# A nanobody interface with an AMED_5909 family protein

The starting design is a nanobody (VHH) modelled against a largely helical surface of an AMED_5909 family protein from Allokutzneria. All structures and outcomes here are computed rather than measured, each effect reflecting how a structure prediction model rates the interface.

Target sequence, possibly a single domain: MRVTTWSQAMGVRTLRDAHEAVRQLRPAPDAPLRDWRDFHERSAAVYTQVADVDRGHHHEALYWVNRDTERAHDFAQLIDRAIRGPR

Starting nanobody: QVQLAESGGGLVQPGGSLRLSCSASGGFSGINIVGWYRQAPGKQRELVASIDRGESGDTNYADSVKGRFTISRDNVEKRVYLEMNNLKPEDTAVYYCNAVGPRASYWGQGTQVTVSS

Backbone model:
Amino acid sequence: MRVTTWSQAMGVRTLRDAHEAVRQLRPAPDAPLRDWRDFHERSAAVYTQVADVDRGHHHEALYWVNRDTERAHDFAQLIDRAIRGPR
Amino acid sequence: QVQLAESGGGLVQPGGSLRLSCSASGGFSGINIVGWYRQAPGKQRELVASIDRGESGDTNYADSVKGRFTISRDNVEKRVYLEMNNLKPEDTAVYYCNAVGPRASYWGQGTQVTVSS
């Protein structure tokens, strides 16, 4: 299934479809830091939802939730330093 | 913890309309996507409509409700609505508001929608 929005991605029912949807919504490598933060936040939300729907892949989906949450936090820290500078 | 509250459910005749509302304690801070799900007796919960809280405001709908239902948010993003028009008996279900952020999914208690003559 082709997706162009995160709202569409929230409708996926399997880990396999979540991976495909997230891949289609990935920003370009040189996208702004805020786009990468937002990508990882929304990716984590997709995997959070899939963890409850695709029971056979529950632990795998949670792995991706945790990875994306960590990456979103990392980008948020980079944005914060870029705005405020080192402490 | 976010606490969600749904309202606007009820009994309506086929062809009628209802407007569901979802509010969140303290607003929707930290929430990326809000959705409406429904569950009829003996069936699995299904996505009805969803809206991204980012600047795009992108929406998505289940095929069974396209053209009849509209999801929206208010200007201050304290409420999310589901406008349901041309209701059919098949739309009878408990409707749940769902708010999803990076680490947690929150659900309301549900509001009953019954479409019957």
């Amino acid at each position: 299934m082709r997706v162009t929005t995160w709202s569409q991605a929230m409708g996926v029912r399997t880990l396999r479809d979540a991976h495909e949807a997230v891949r289609q919504l990935r920003p370009a490598p040189d996208a702004p830091l805020r786009d990468w933060r937002d990508f990882h936040e929304r990716s984590a939300a997709v995997y959070t939802q899939v963890a409850d729907v695709d029971r056979g892949h529950h632990h795998e989906a949670l792995y991706w939730v945790n990875r994306d949450t960590e990456r979103a936090h990392d980008f948020a820290q980079l944005i914060d330093r870029a705005i405020r500078g080192p402490r | 913890q976010v606490q969600l509250a749904e309202s606007g459910g009820g009994l309506v005749q086929p062809g009628g309309s209802l407007r569901l509302s979802c509010s969140a304690s303290g607003g929707f801070s930290g929430i990326n996507i809000v959705g409406w799900y429904r569950q009829a007796p003996g069936k699995q919960r299904e996505l009805v409509a969803s809206i991204d809280r980012g600047e795009s405001g992108d929406t998505n709908y289940a095929d069974s409700v396209k053209g009849r239902f509209t999801i929206s948010r208010d200007n201050v993003e304290k409420r999310v609505y589901l406008e349901m028009n041309n209701l059919k008996p098949e739309d009878t279900a408990v409707y749940y508001c769902n708010a999803v952020g990076p680490r947690a999914s929150y659900w309301g208690q549900g509001t009953q929608v019954t479409v019957s003559s």

Numbering is sequential along each chain and follows no antibody scheme. In CDR1, N32 hydrogen-bonds to target E41, and I33 rests on target W6 and M10. In CDR2, S50 bonds to the backbone of target S7, and D52 forms a salt bridge with target R42. CDR3 lies across target M10, E41, A45 and T69. The framework also takes part, with Y37 bonding to target Q49 and N60 lying against target S7 and Q8.

Each round mutates the nanobody from the baseline, meaning the best design so far.

## CDR3 and the contact with target S7

Round 1 makes P102→K in CDR3, where the proline lies against target E41 and its backbone bonds to target T69. The ranking is essentially unchanged, and the baseline keeps proline. The variant cannot be placed reliably, so contacts do not explain why lysine is tolerated.

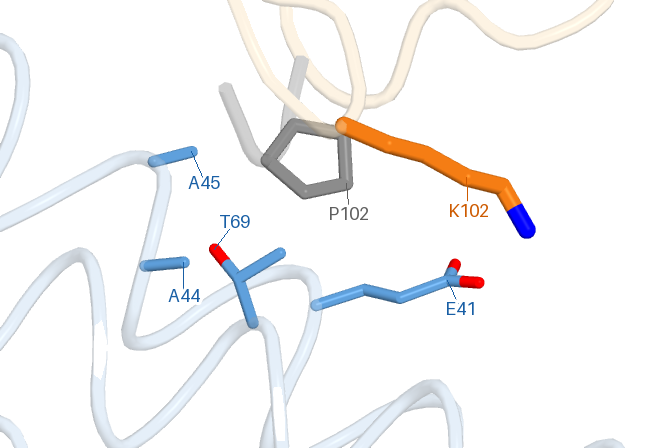
P102→K overlaid on the earlier pose near target E41 and T69, with the old side chain gray, the new one orange and target residues blue. The close-ups each come from a single predicted structure, whose polar contacts are dashed; the description keeps to bonds found in a majority of the models.

Round 2 tests S50→D, replacing the serine bonded to the backbone of target S7. Predicted affinity is lower, and serine stays. No dependable pose emerges, but a carboxylate is costly to remove from water and cannot donate a hydrogen bond as a hydroxyl can, which may account for the loss.

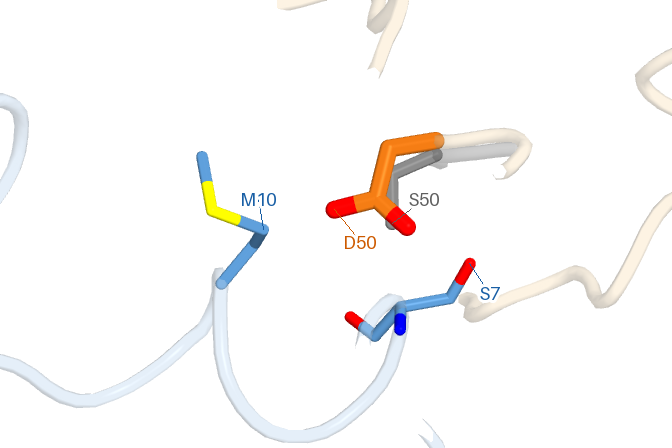
S50→D overlaid on the earlier pose, beside target S7 and M10.

Round 3 combines P102→V + S105→E. The proline contacts target E41 and T69, while the serine grazes target T48 and Q49. The pair ranks lower and is dropped. Its placement is uncertain. Valine might loosen the loop, or glutamate might be repelled by target D52, but the effects cannot be separated.

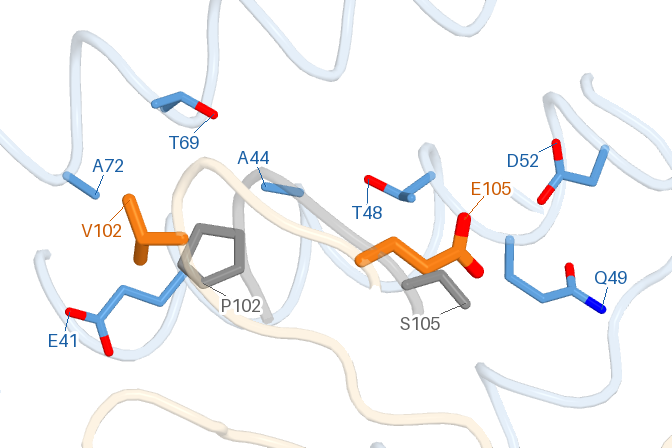
P102→V + S105→E, with target E41, T48, Q49, D52 and T69.

In round 4, N98→G removes a CDR3 side chain that only brushes target Q49. The modelled interface deteriorates, so asparagine remains. Without a trustworthy pose, one can only infer that N98 does more than its light contact suggests, perhaps by supporting the base of the loop.

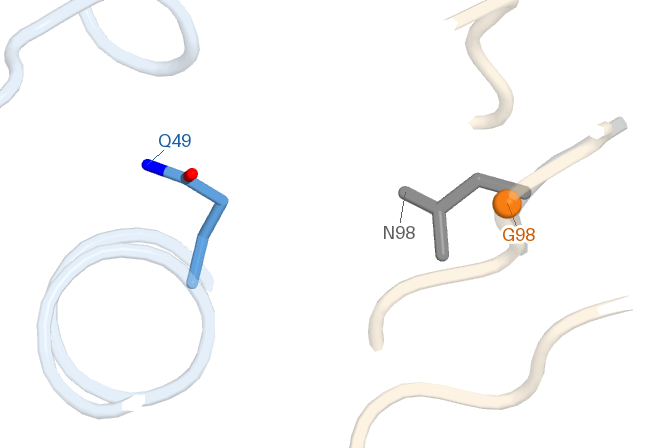
N98→G beside target Q49.

Round 5 introduces R103→L at a CDR3 residue that leans on target T69. The variant underperforms in silico and is set aside. Leucine gives up both reach and charge, but no reliable structure shows which matters.

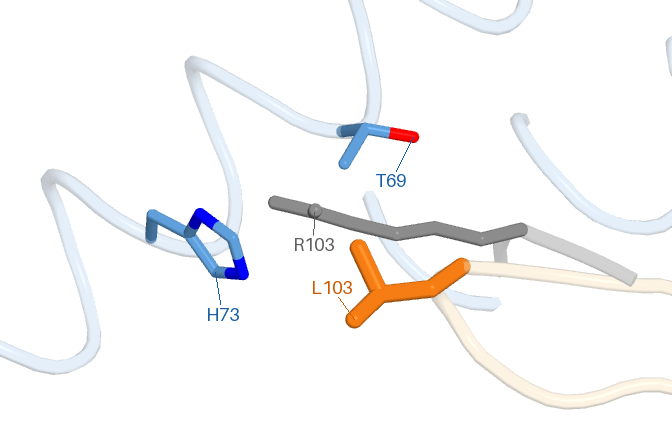
R103→L near target T69 and H73.

Round 6 makes S50→E + N98→D, altering the partner of the target S7 backbone and a light contact with target Q49. The result is a predicted loss, and neither mutation is kept. The pose is unresolved, although the outcome agrees with rounds 2 and 4 in suggesting that these sites suit their neutral, polar residues.

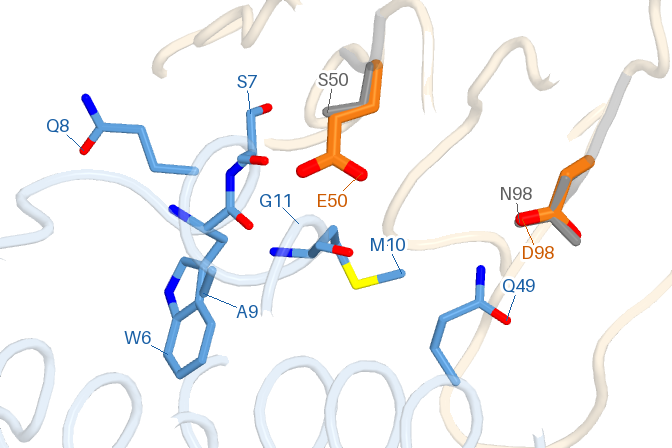
S50→E + N98→D overlaid on the earlier pose, with target W6 through G11 and Q49.

## CDR1 and CDR3 along the target helix

Round 7 tries N32→W + G54→Y. N32 bonds to target E41 and lies against target R42, which G54 in CDR2 just reaches. This design ranks lower, leaving the baseline in place. Its geometry is uncertain, but two added rings may be too much bulk around the same arginine.

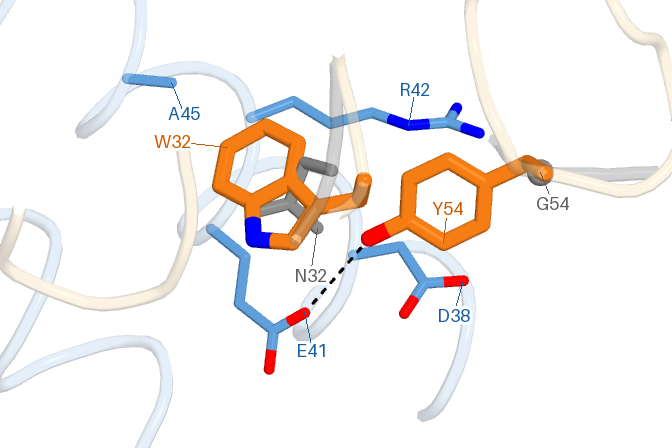
N32→W + G54→Y near target D38, E41, R42 and A45.

Round 8 pairs N32→R + G101→I, replacing the same asparagine and a CDR3 glycine that skims target A45 and T48. Predicted affinity falls, and the pair is discarded. There is no firm pose to inspect. Repulsion from target R42 and crowding by isoleucine are both plausible.

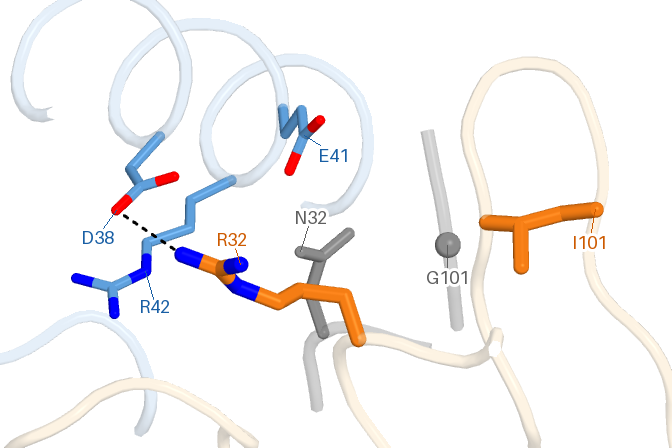
N32→R + G101→I, with target D38, E41 and R42.

Round 9 makes V100→I, lengthening a CDR3 side chain that sits on target M10 and A45. The variant ranks lower and is not retained. It cannot be positioned with confidence, though this site may have little room for a larger branched residue.

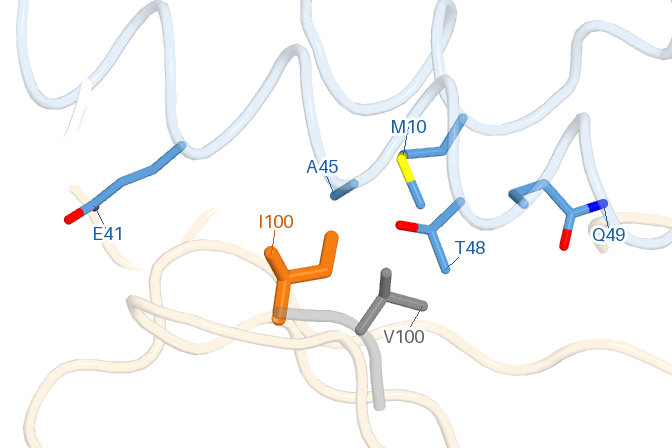
V100→I near target M10, A45, T48 and Q49.

Round 10 makes V100→G, removing that side chain from target M10 and A45. The modelled interface improves, and this becomes the baseline. G100 only grazes target A45 and T48, but contacts shift elsewhere. Binder Y37 trades its bond to target Q49 for one to the backbone of target M10, and binder L47 settles on target M10 and G11. Binder D52 and D58 lose their backbone bonds to target S7. Together with round 9, this suggests that a side chain branching close to the backbone hinders seating here.

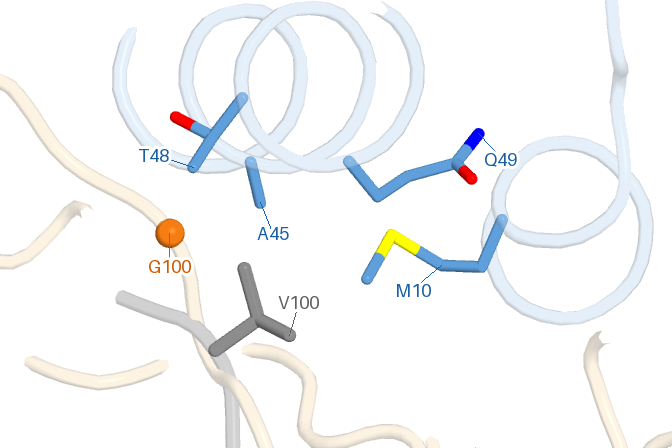
V100→G near target M10, A45, T48 and Q49.

Round 11 tests I33→L + S105→N. The isoleucine now touches target W6, S7 and M10, and the serine lightly meets target T48. Predicted affinity is higher, so both mutations carry forward. L33 spans target W6, M10, R42 and A45, while N105 has no consistent partner and binder N32 loses its bond to target E41. Leucine's more distant branch may fit this patch better, although its effect is not isolated.

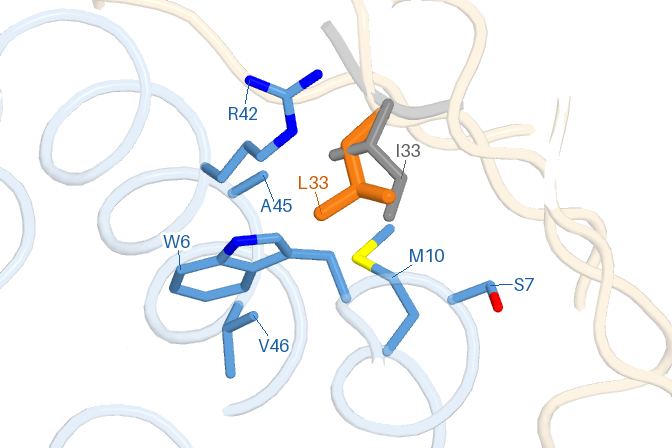
I33→L among target W6, M10, R42 and A45.

Round 12 combines N32→Y + G100→P. At this stage N32 rests on target R42, and G100 scarcely reaches target A45. A large predicted gain makes this the baseline. Y32 stays against target R42, and P100 covers target M10, A45 and T48. Binder Y37 and N98 both bond to target Q49, and the backbone of binder T59 bonds to target S7. In exchange, target M10 loses its L33 packing and Y37 bond, and target G11 loses its contact with L47.

Proline may restore nonpolar contact without the branching of valine or isoleucine, while also stiffening CDR3. The gain nevertheless belongs to the pair, since neither mutation is tested alone.

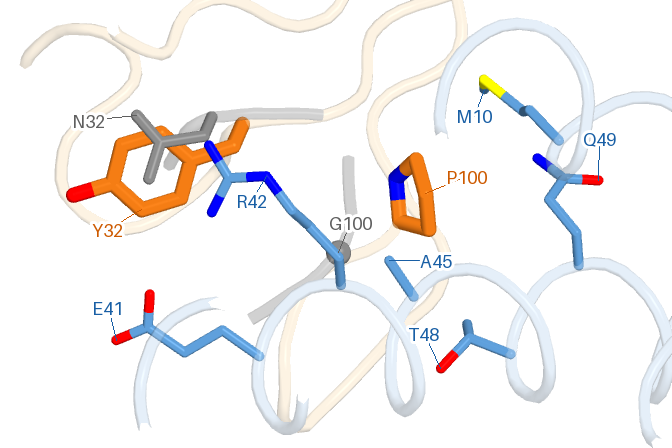
N32→Y + G100→P, with target M10, R42, A45 and T48.

## The loops around target R42 and T48

Round 13 makes D52→R + G54→L in CDR2. The aspartate forms the salt bridge to target R42, and the glycine brushes the same residue. The variant ranks far lower and is rejected. The nanobody adopts a different pose, with R52 bonding to target N66 and L54 against target E70 and H73. Turning an attractive charge pair into a repulsive one probably disfavors the original placement, though added bulk at position 54 may contribute.

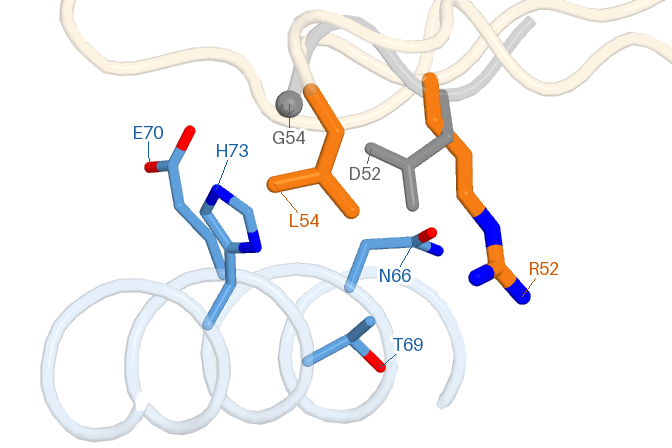
D52→R + G54→L near target N66, E70 and H73, with the old binder overlaid on the new pose.

Round 14 introduces Y32→R + N98→T, replacing the ring against target R42 and an amide bonded to target Q49. The modelled interface deteriorates sharply, and the baseline stands. R32 still touches target R42, but brings positive charge close to both it and target R37. T98 merely grazes target M10. Although binder L33 regains target M10, binder Y37 loses its bond to target Q49 and binder N105 loses its bond and packing with target D52. Charge repulsion and a disrupted polar network are both likely contributors.

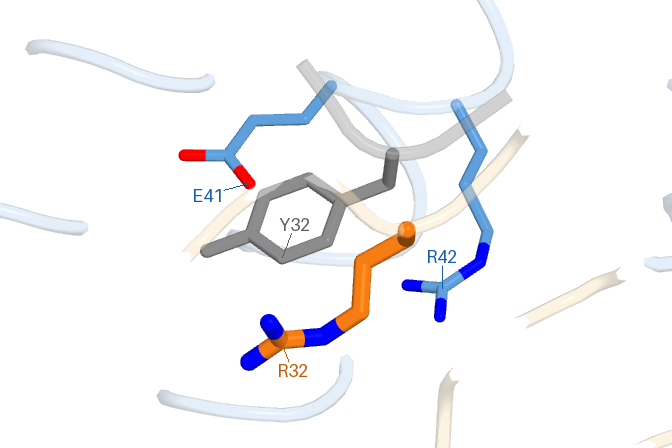
Y32→R beside target E41 and R42.

In round 15, G101→T adds a side chain where glycine lightly touches target T48. Predicted affinity holds about level, so glycine stays. The T101 backbone bonds to target T48 and binder P102 meets target T69, while packing is lost between binder Y37 and target Q49 and between binder L47 and target M10. These changes may roughly cancel.

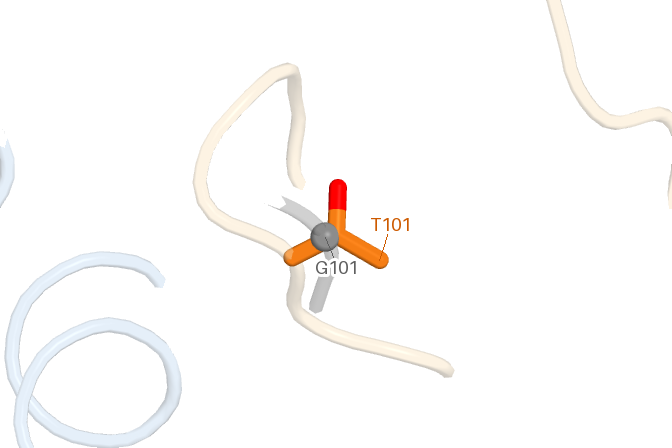
G101→T, with no target residue close enough to be drawn.

Round 16 tests R53→L at a CDR2 position with no consistent target contact. The variant outperforms the baseline in silico and is adopted. L53 itself only brushes target R42, but binder Y32 now packs against and bonds to target E41, and the backbone of binder G101 bonds to target T48. The same Y37 and L47 packing contacts are lost as in round 15. Removing a positive charge near target R42 may help the neighboring loops settle, so the benefit is probably indirect.

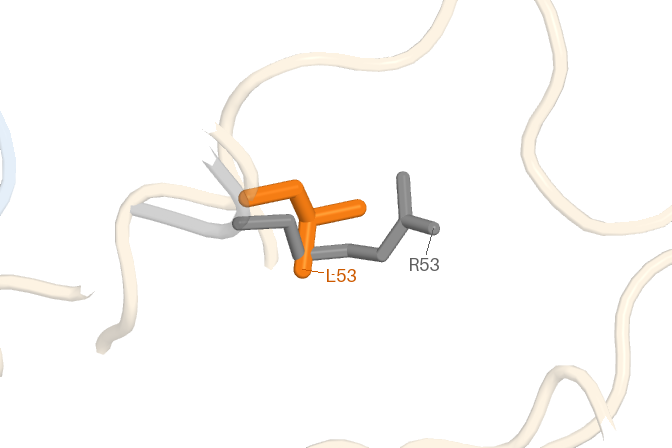
R53→L, with no target residue near enough to appear.

## The complete interface

The best design comes from round 16 and carries N32→Y + I33→L + R53→L + V100→P + S105→N. It ranks far higher than the start, and its interface is predicted with confidence.

Final nanobody: QVQLAESGGGLVQPGGSLRLSCSASGGFSGIYLVGWYRQAPGKQRELVASIDLGESGDTNYADSVKGRFTISRDNVEKRVYLEMNNLKPEDTAVYYCNAPGPRANYWGQGTQVTVSS

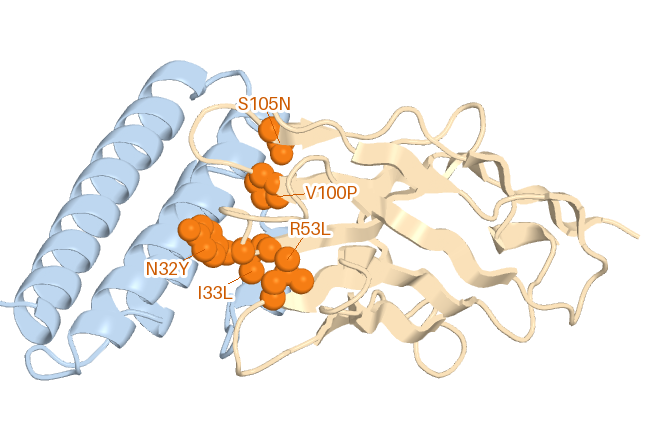
The final complex, with the target pale blue, the binder pale orange and side chains that differ from the start as orange spheres.

The predictions favor a compact nonpolar center, with binder L33 and P100 together covering target W6, M10 and A45. Shape appears to matter more than hydrophobicity, since even glycine outranks valine at position 100. Beside this center, they favor tyrosine at binder position 32 against target E41 and R42, an aspartate at 52 for the salt bridge, and uncharged leucine over arginine at 53. Support for Y32, L33, P100 and N105 comes only from paired mutations.

Neutral polar groups complete the modelled interface. Binder Y37, N98 and N105 are worth retaining near target Q49, with N105 also bonding to target D52. Binder S50, N60 and the T59 backbone hold target S7, while binder positions 101 and 102 tolerate some change.

The predictions argue against acids at binder position 50, valine or isoleucine at 100, leucine at 103 and the tested replacements of N98. With less certainty, because the mutations come in pairs, they also disfavor bulk at 54 and positive charge at 32 or 52, where the binder faces target R42.